# Designing a minibinder for an ATP-binding cassette domain-containing protein

Target sequence: MDAVSLNDLRCWQGNRPLFAIPHWALPQGEYGLMSGPSGCGKTSLLHCIAGLDSQFSGQLSVNGTALSELGQRGRDRLRGEHIGLIFQDFHLLEGLTVEDNLRLGSWLGGRGQSRAHAMDWLDRLGLSDQARHYPNQLSQGQKQRVAIGRALIHAPKLILADEPTSALDDRNAESVLALLFSEAAGQGASLLVASHDNRIRDQFSHRLALDAYLAEPANRSGQT

Starting minibinder: QRERDKIIELLKELLDADEEELDELIKEAGRNAYDFFYEQVANSDSDDDGDDDSNRILERQAKRFYRWFGDDDDDDDDEKLSQLLWLILMLFRR

Predicted complex (target, then binder):
């Protein structure tokens, strides 16, 4: 079964076509890289996969369920139960402690706010001593580990990461990616990383190079 | 900024709320998140940020969530909490 399946998929940003993908799939439990230059539509495709954006046509399935078969509430449930999303800019809530940022992750899946569960996660992330700190007291690598924990604490089956290493030096980028692989493997989750970071490219067995599928903008003056 | 701080304080209350407090706190947090979205997106200057796609998604989700709050309750509080948090996380992107 595929964690993500794309068939004849076309996406837009407003009236501007972004790309057209005849076929691509990520098998369940496996790891994929979505690559391409900045602005090519990587984030837009992640939003579509997460059920947040419906500006697409064709077939898009997540864990065997076609998004077209779901109403808005069905997409809400899919997202909450199955998807972990790691945002490009960390998206930690600066007014909440590290521990509380993690506790919010349990809400994404519709589960309760367990302090003990969050503390178990902090131990696994190596951040127990920072539980009462705020995000602005953390290094970039520590912030990214908290964001990973928040995205994973509700045990999603599909992890979507938008540029998870691009703001990090080489050592932290390696460490963060290793953490993502290790936690995805431990949960049996699939992982799709959107990145233009060349440092991580060779670590993925499934690749979607969006620049190979870009809609032809040469017809900006002659679209249709 | 003050709108962000208000949402944060409501999230702190939600994190420690018992079951009887949840419904009212979710409604209040959702209303403040919707107001914050409107202030950030509808009233922003016409600077060329180039992030129309995120704003479009935020607008659609905020409008949907606002209508959902107007509905008295076929929905359990866990689903509302989940979608409220998704909206807030998207809203606090830079």
């Amino acid at each position: 079964m595929d964690a993500v399946s794309l068939n004849d998929l076309r996406c837009w940003q407003g009236n501007r076509p972004l790309f057209a993908i005849p076929h691509w799939a990520l098998p369940q439990g496996e790891y994929g890289l979505m690559s391409g230059p900045s602005g090519c539509g990587k984030t837009s495709l992640l939003h579509c996969i997460a059920g947040l954006d419906s500006q697409f046509s064709g077939q898009l399935s997540v864990n065997g369920t076609a998004l077209s078969e779901l109403g808005q509430r069905g997409r809400d449930r899919l997202r909450g139960e199955h998807i972990g999303l790691i945002f490009q800019d960390f998206h930690l809530l600066e007014g909440l402690t590290v521990e509380d940022n993690l506790r919010l992750g349990s809400w994404l899946g519709g589960r309760g706010q367990s302090r003990a569960h969050a503390m178990d996660w902090l131990d696994r992330l190596g951040l127990s001593d920072q539980a009462r700190h705020y995000p602005n007291q953390l290094s970039q690598g520590q912030k990214q580990r908290v964001a990973i924990g928040r995205a994973l604490i509700h045990a999603p089956k599909l992890i979507l990461a938008d540029e998870p290493t691009s703001a990090l030096d080489d050592r932290n980028a390696e460490s963060v990616l290793a953490l993502l692989f290790s936690e995805a493997a431990g949960q049996g989750a699939s992982l799709l990383v959107a990145s233009h970071d060349n440092r991580i490219r060779d670590q993925f067995s499934h690749r979607l190079a969006l620049d190979a599928y870009l809609a032809e903008p040469a017809n900006r003056s002659g679209q249709t | 900024q003050r709108e962000r701080d208000k949402i944060i304080e409501l999230l702190k209350e939600l994190l420690d709320a018992d079951e009887e407090e949840l419904d009212e706190l979710i409604k209040e947090a959702g209303r403040n998140a919707y107001d914050f979205f409107y202030e950030q997106v509808a009233n922003s200057d016409s600077d060329d940020d180039g992030d129309d796609d995120s704003n479009r998604i935020l607008e659609r989700q905020a409008k949907r969530f606002y209508r959902w709050f107007g509905d008295d309750d076929d929905d359990d509080d866990d689903e509302k909490l989940s979608q409220l948090l998704w909206l807030i996380l998207m809203l606090f992107r830079r």

Every structure here is predicted, and each effect on binding comes from a computed score rather than an experiment.

## Round 1: Leu22Arg

Problem: What does Leu22Arg do in the binder's second helix?

Solution: The ranking is essentially unchanged. Leucine has no stable target contact, whereas arginine rests against target Trp107. That addition brings no clear benefit, so the starting design remains the running best.

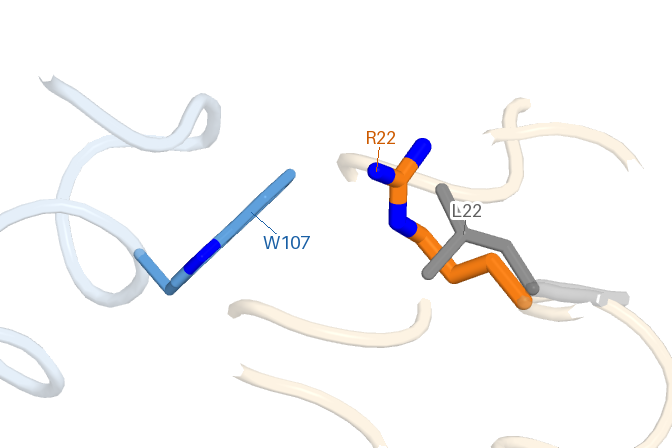
Leu22Arg beside target Trp107, with the old side chain gray, the new one orange and target residues blue. The close-ups each come from a single predicted structure, whose polar contacts are dashed; the text follows the consensus of the predictions, so the two can differ.

## Round 2: Gln83Val

Problem: How does Gln83Val fare in the binder's fourth helix?

Solution: It ranks far worse and is dropped. Glutamine hydrogen-bonds to target Arg79 and the backbone of Asp76. Valine still touches Asp76 but cannot form those bonds, and a branched, nonpolar group probably suits this charged patch poorly.

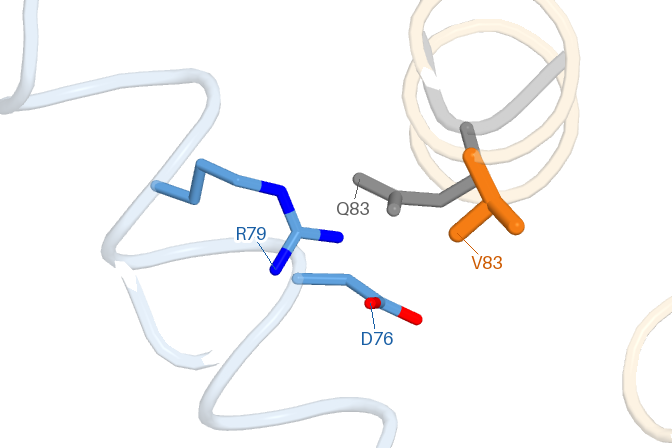
Gln83Val with target Asp76 and Arg79.

## Round 3: Ser82Ala

Problem: Ser82Ala removes a hydroxyl from the fourth helix. Does it matter?

Solution: The change is predicted to diminish binding sharply and is discarded. Serine hydrogen-bonds to the backbone of target Leu108, which alanine only grazes. Binder Gln83 also loses its bond to target Asp76, suggesting that the hydroxyl helps seat the helix.

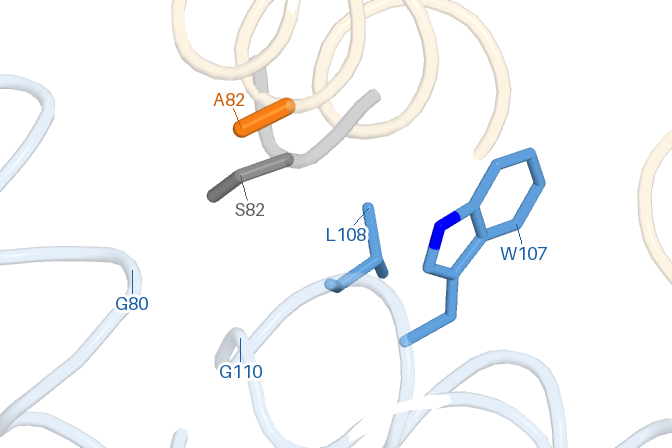
Ser82Ala with target Gly80, Trp107, Leu108 and Gly110.

## Round 4: Arg93Leu

Problem: What follows from Arg93Leu in the binder's terminal loop?

Solution: The variant is far inferior by the score and is set aside. Arginine lies against target Phe87; with leucine, the binder cannot be placed reliably. That contact alone does not explain so large an effect.

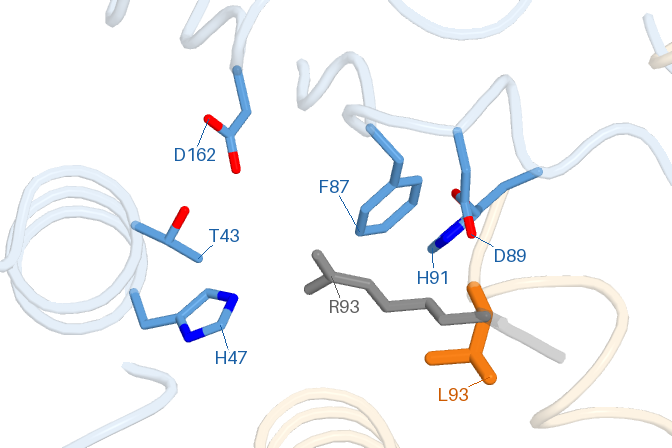
Arg93Leu laid onto the earlier design's pose, near target His47, Phe87, Asp89 and His91.

## Round 5: Arg64Met

Problem: Can the third helix give up a charge through Arg64Met?

Solution: The design ranks much worse and is not kept. Arginine touches target Gln72 and forms a salt bridge with Asp76, despite sitting near positive Arg79. Methionine leaves the pose uncertain, plausibly because it cannot replace that bridge.

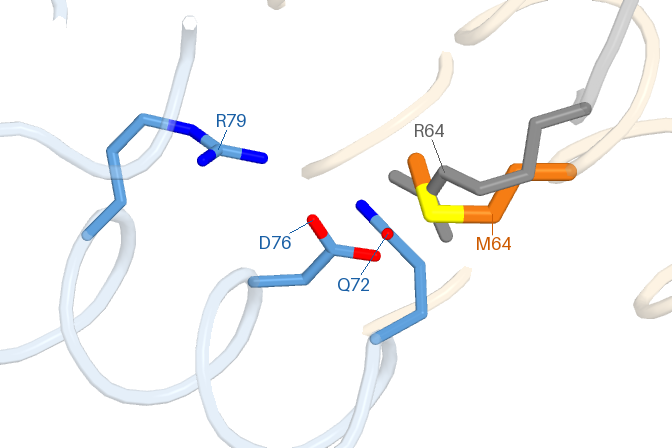
Arg64Met with target Gln72, Asp76 and Arg79.

## Round 6: Leu81Phe and Trp86Met

Problem: How do Leu81Phe and Trp86Met fare together in the fourth helix?

Solution: The pair is predicted to diminish binding greatly, and neither is retained. Binder Leu81 meets target Trp107, while binder Trp86 covers target Arg79, Leu85 and Leu108. No dependable pose emerges afterward. Shape may matter as much as hydrophobicity, but either change could be responsible.

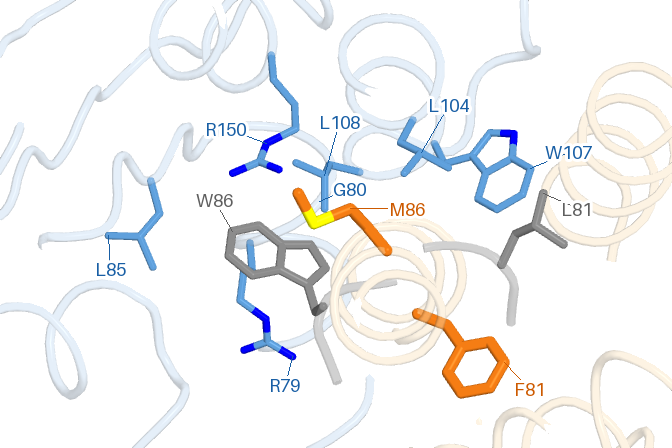
Leu81Phe and Trp86Met laid onto the earlier design's pose, near target Arg79, Leu85, Trp107 and Leu108.

## Round 7: Leu85Gln

Problem: What happens when Leu85Gln puts an amide in the binder's fourth helix?

Solution: It ranks far worse and is abandoned. The leucine nestles among target Leu104, Trp107 and Leu108, and with glutamine the binder's placement becomes doubtful. Burying a polar amide among these hydrophobic side chains is probably costly.

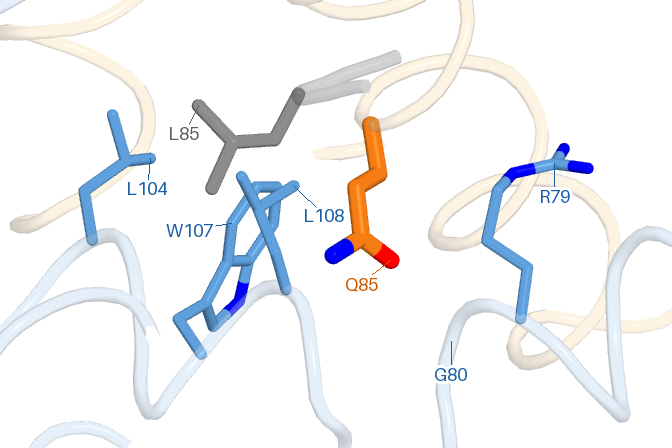
Binder Leu85Gln with target Leu104, Trp107 and Leu108.

## Round 8: Asp49Gly and Gly50Gln

Problem: What do Asp49Gly and Gly50Gln do in the loop before the third helix?

Solution: The score hardly moves, and neither change is adopted. These positions hold no lasting target contact before or after, which may explain their tolerance.

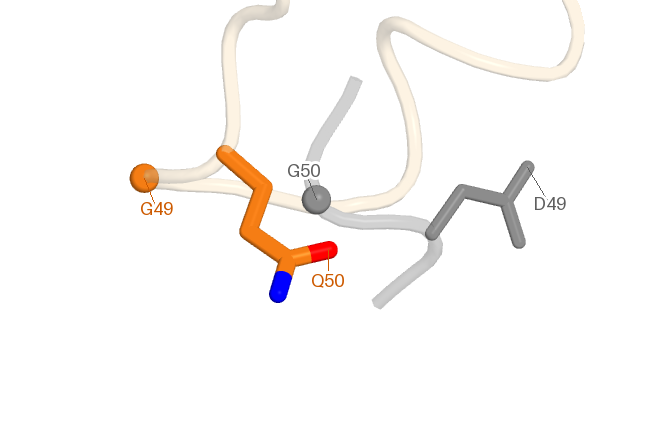
Asp49Gly and Gly50Gln, with the old binder laid onto the new pose and no target residue close enough to draw.

## Round 9: Arg56Leu

Problem: How does the third helix respond to Arg56Leu?

Solution: The result is far inferior by the score, so arginine stays. It forms a salt bridge with target Asp53 and leans on Gln55, whereas leucine keeps no stable contact. The binder's own Asp53 lies near that target aspartate, so the positive charge may also offset their repulsion.

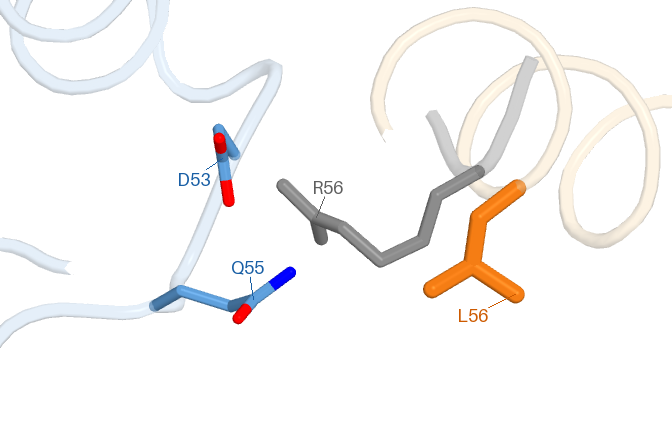
Arg56Leu with target Asp53 and Gln55.

## Round 10: Asp49Gly and Gln61Leu

Problem: What comes of pairing the loop change Asp49Gly with Gln61Leu in the third helix?

Solution: The pair is predicted to boost binding and becomes the running best. Glutamine only brushes target Leu52 and Gln72, while leucine settles against Leu52, a natural hydrophobic partner. Position 49 still has no stable contact. Leu61 is the likelier contributor, though it is never tested alone.

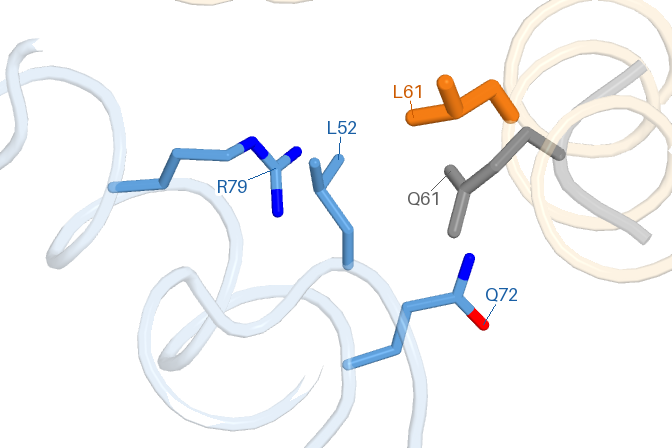
Gln61Leu with target Leu52, Gln72 and Arg79.

## Round 11: Trp68Arg and Leu89Ile

Problem: How do Trp68Arg in the third helix and Leu89Ile in the fourth compare with the running best?

Solution: They rank far worse and are both dropped. Trp68 has no lasting target contact, but arginine there approaches the like charge of target Arg73. Isoleucine preserves leucine's contacts with target Phe87 and Leu108. Repulsion is a plausible cause, although altered packing cannot be excluded.

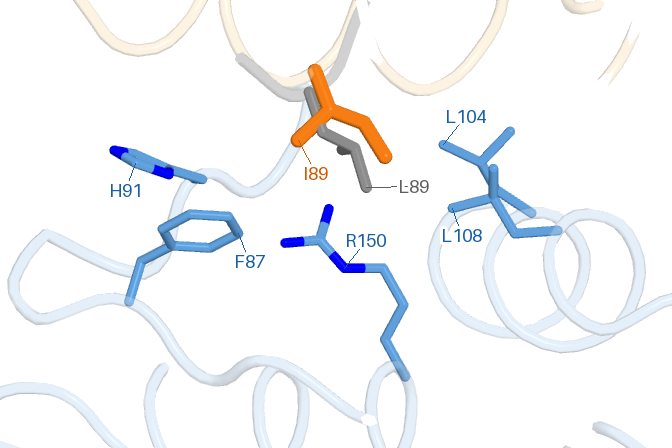
Leu89Ile with target Phe87, His91, Leu108 and Arg150.

## Round 12: Glu20Asp and Gly50Gln

Problem: What is the effect of Glu20Asp in the second helix with the loop change Gly50Gln?

Solution: Predicted binding stays about level, and the running best stands. Neither acid at position 20 engages the target, and position 50 only skims target Gln13 either way. Both appear peripheral.

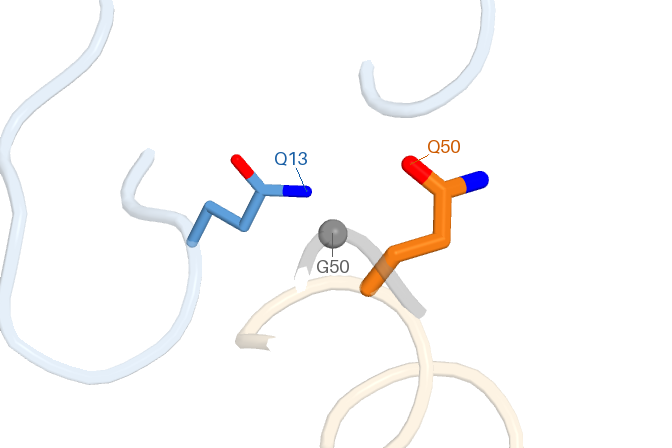
Gly50Gln beside target Gln13.

## Round 13: Lys12Glu and Leu14Met

Problem: How does the first helix take Lys12Glu with Leu14Met?

Solution: This variant is much inferior by the score and is discarded. Lysine rests against target Leu96 and leucine against Trp107; after the changes, no trustworthy pose is found. The charge reversal, the more flexible methionine or both could be responsible.

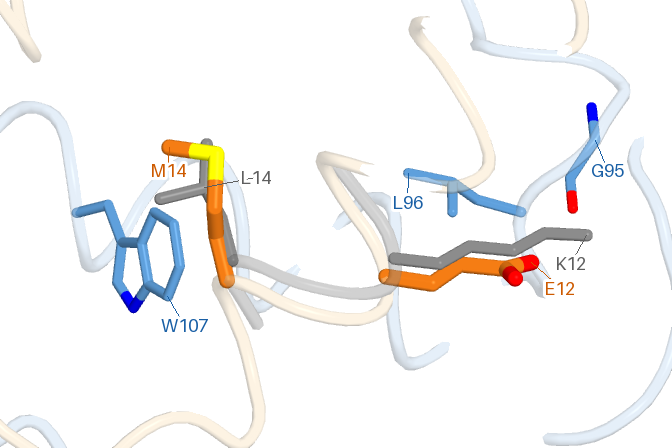
Lys12Glu and Leu14Met with target Gly95, Leu96 and Trp107.

## Round 14: Arg60Phe and Ser82Asp

Problem: What results from Arg60Phe in the third helix and Ser82Asp in the fourth?

Solution: Together they are predicted to diminish binding steeply, so neither carries forward. Phenylalanine keeps arginine's contact with target Gln72 but loses its hydrogen bond to Ser54. Aspartate gains a salt bridge with target Arg79, yet approaches negative Asp76 and gives up serine's bond to the Leu108 backbone. That loss echoes Ser82Ala, though the two changes cannot be separated.

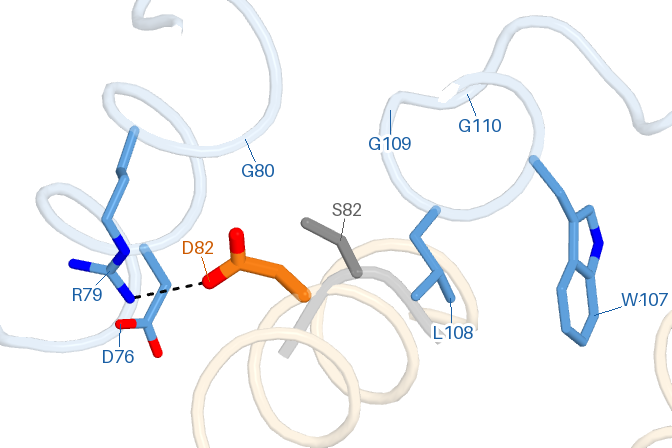
Ser82Asp with target Asp76, Arg79, Trp107 and Leu108.

## Round 15: Leu85Gly

Problem: Leu85Gly removes a side chain from the binder's fourth helix. What follows?

Solution: The design ranks better and becomes the running best. Leucine presses against target Leu104 and Trp107, while glycine only grazes Trp107 and Leu108. Some first-helix contacts disappear, but binder Ile88 reaches target Leu93, Met90 reaches target Leu52, and the Leu89 backbone bonds to target His91. Glycine may let the helix settle differently without burying a polar side chain, as glutamine would.

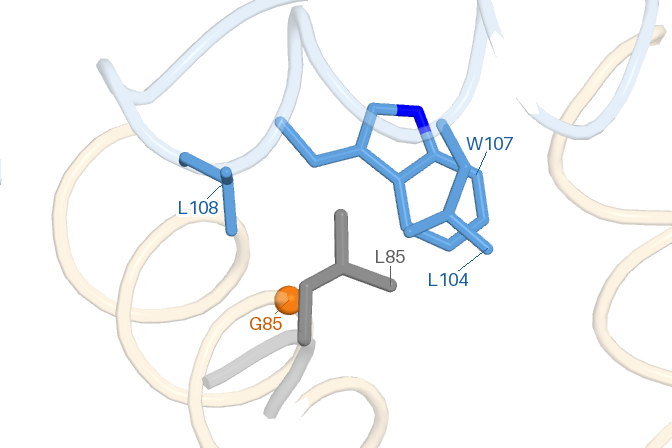
Binder Leu85Gly with target Leu104, Trp107 and Leu108.

## Round 16: Leu81Val

Problem: How does Leu81Val fare in the same helix?

Solution: It ranks far worse and is not adopted. Leucine lies against target Trp107 and Arg111, and valine leaves the pose unresolved. The shorter, branched side chain may fail to reach them, and it also favors a helix less.

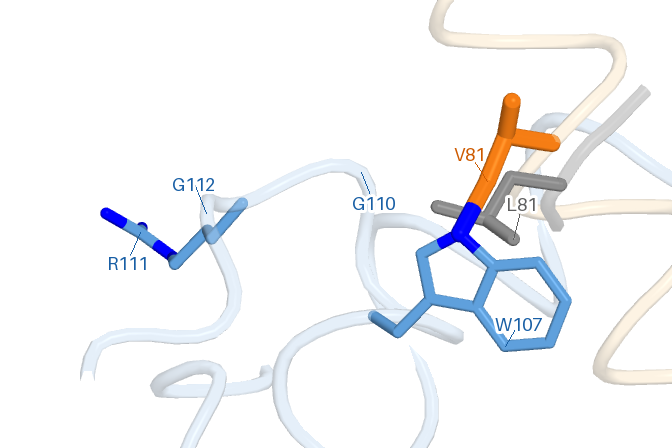
Leu81Val with target Trp107, Gly110, Arg111 and Gly112.

## The final design

The overall best comes from round 15 and carries Asp49Gly, Gln61Leu and Leu85Gly. It is far superior to the start by the score, with a confidently predicted interface.

Final sequence: QRERDKIIELLKELLDADEEELDELIKEAGRNAYDFFYEQVANSDSDDGGDDDSNRILERLAKRFYRWFGDDDDDDDDEKLSQLGWLILMLFRR

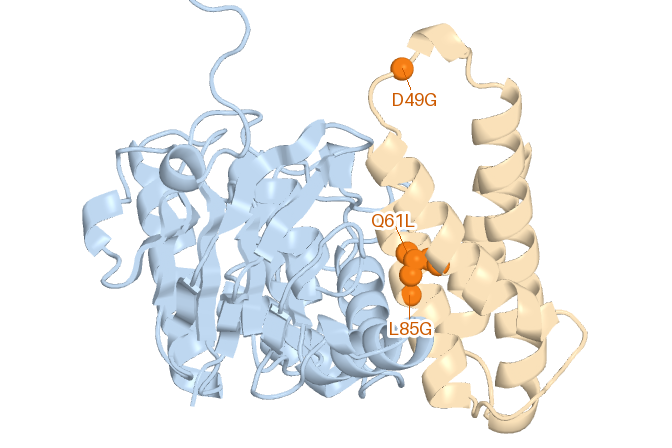
The final complex, with the target pale blue, the binder pale orange and side chains that differ from the start as orange spheres.

## What the target wants

The predictions favor hydrophobic cover around target Trp107 and Leu108, supplied by binder Leu11, Leu14, Leu15, Leu81, Trp86 and Leu89. Binder Ile8, Ile88 and Phe92 meet target Leu93, while Ile57, Leu61 and Met90 meet target Leu52. Bulk is not always an advantage: at binder position 85, glycine ranks above leucine, and glutamine fares poorly.

The polar surface calls for matching partners. The modelled binder pairs Arg56 and Arg64 with target Asp53 and Asp76, respectively, and its acidic residues 16, 75, 78 and 79 with target arginines. Position 82 favors serine, whose hydroxyl can bond to the target's Leu108 backbone.

The predictions argue against nonpolar replacements for binder Arg56, Arg64, Ser82, Gln83 and Arg93, and against shortening Leu81. Paired changes also suggest caution about adding positive charge near target Arg73. Binder positions 20, 22, 49 and 50 appear more forgiving.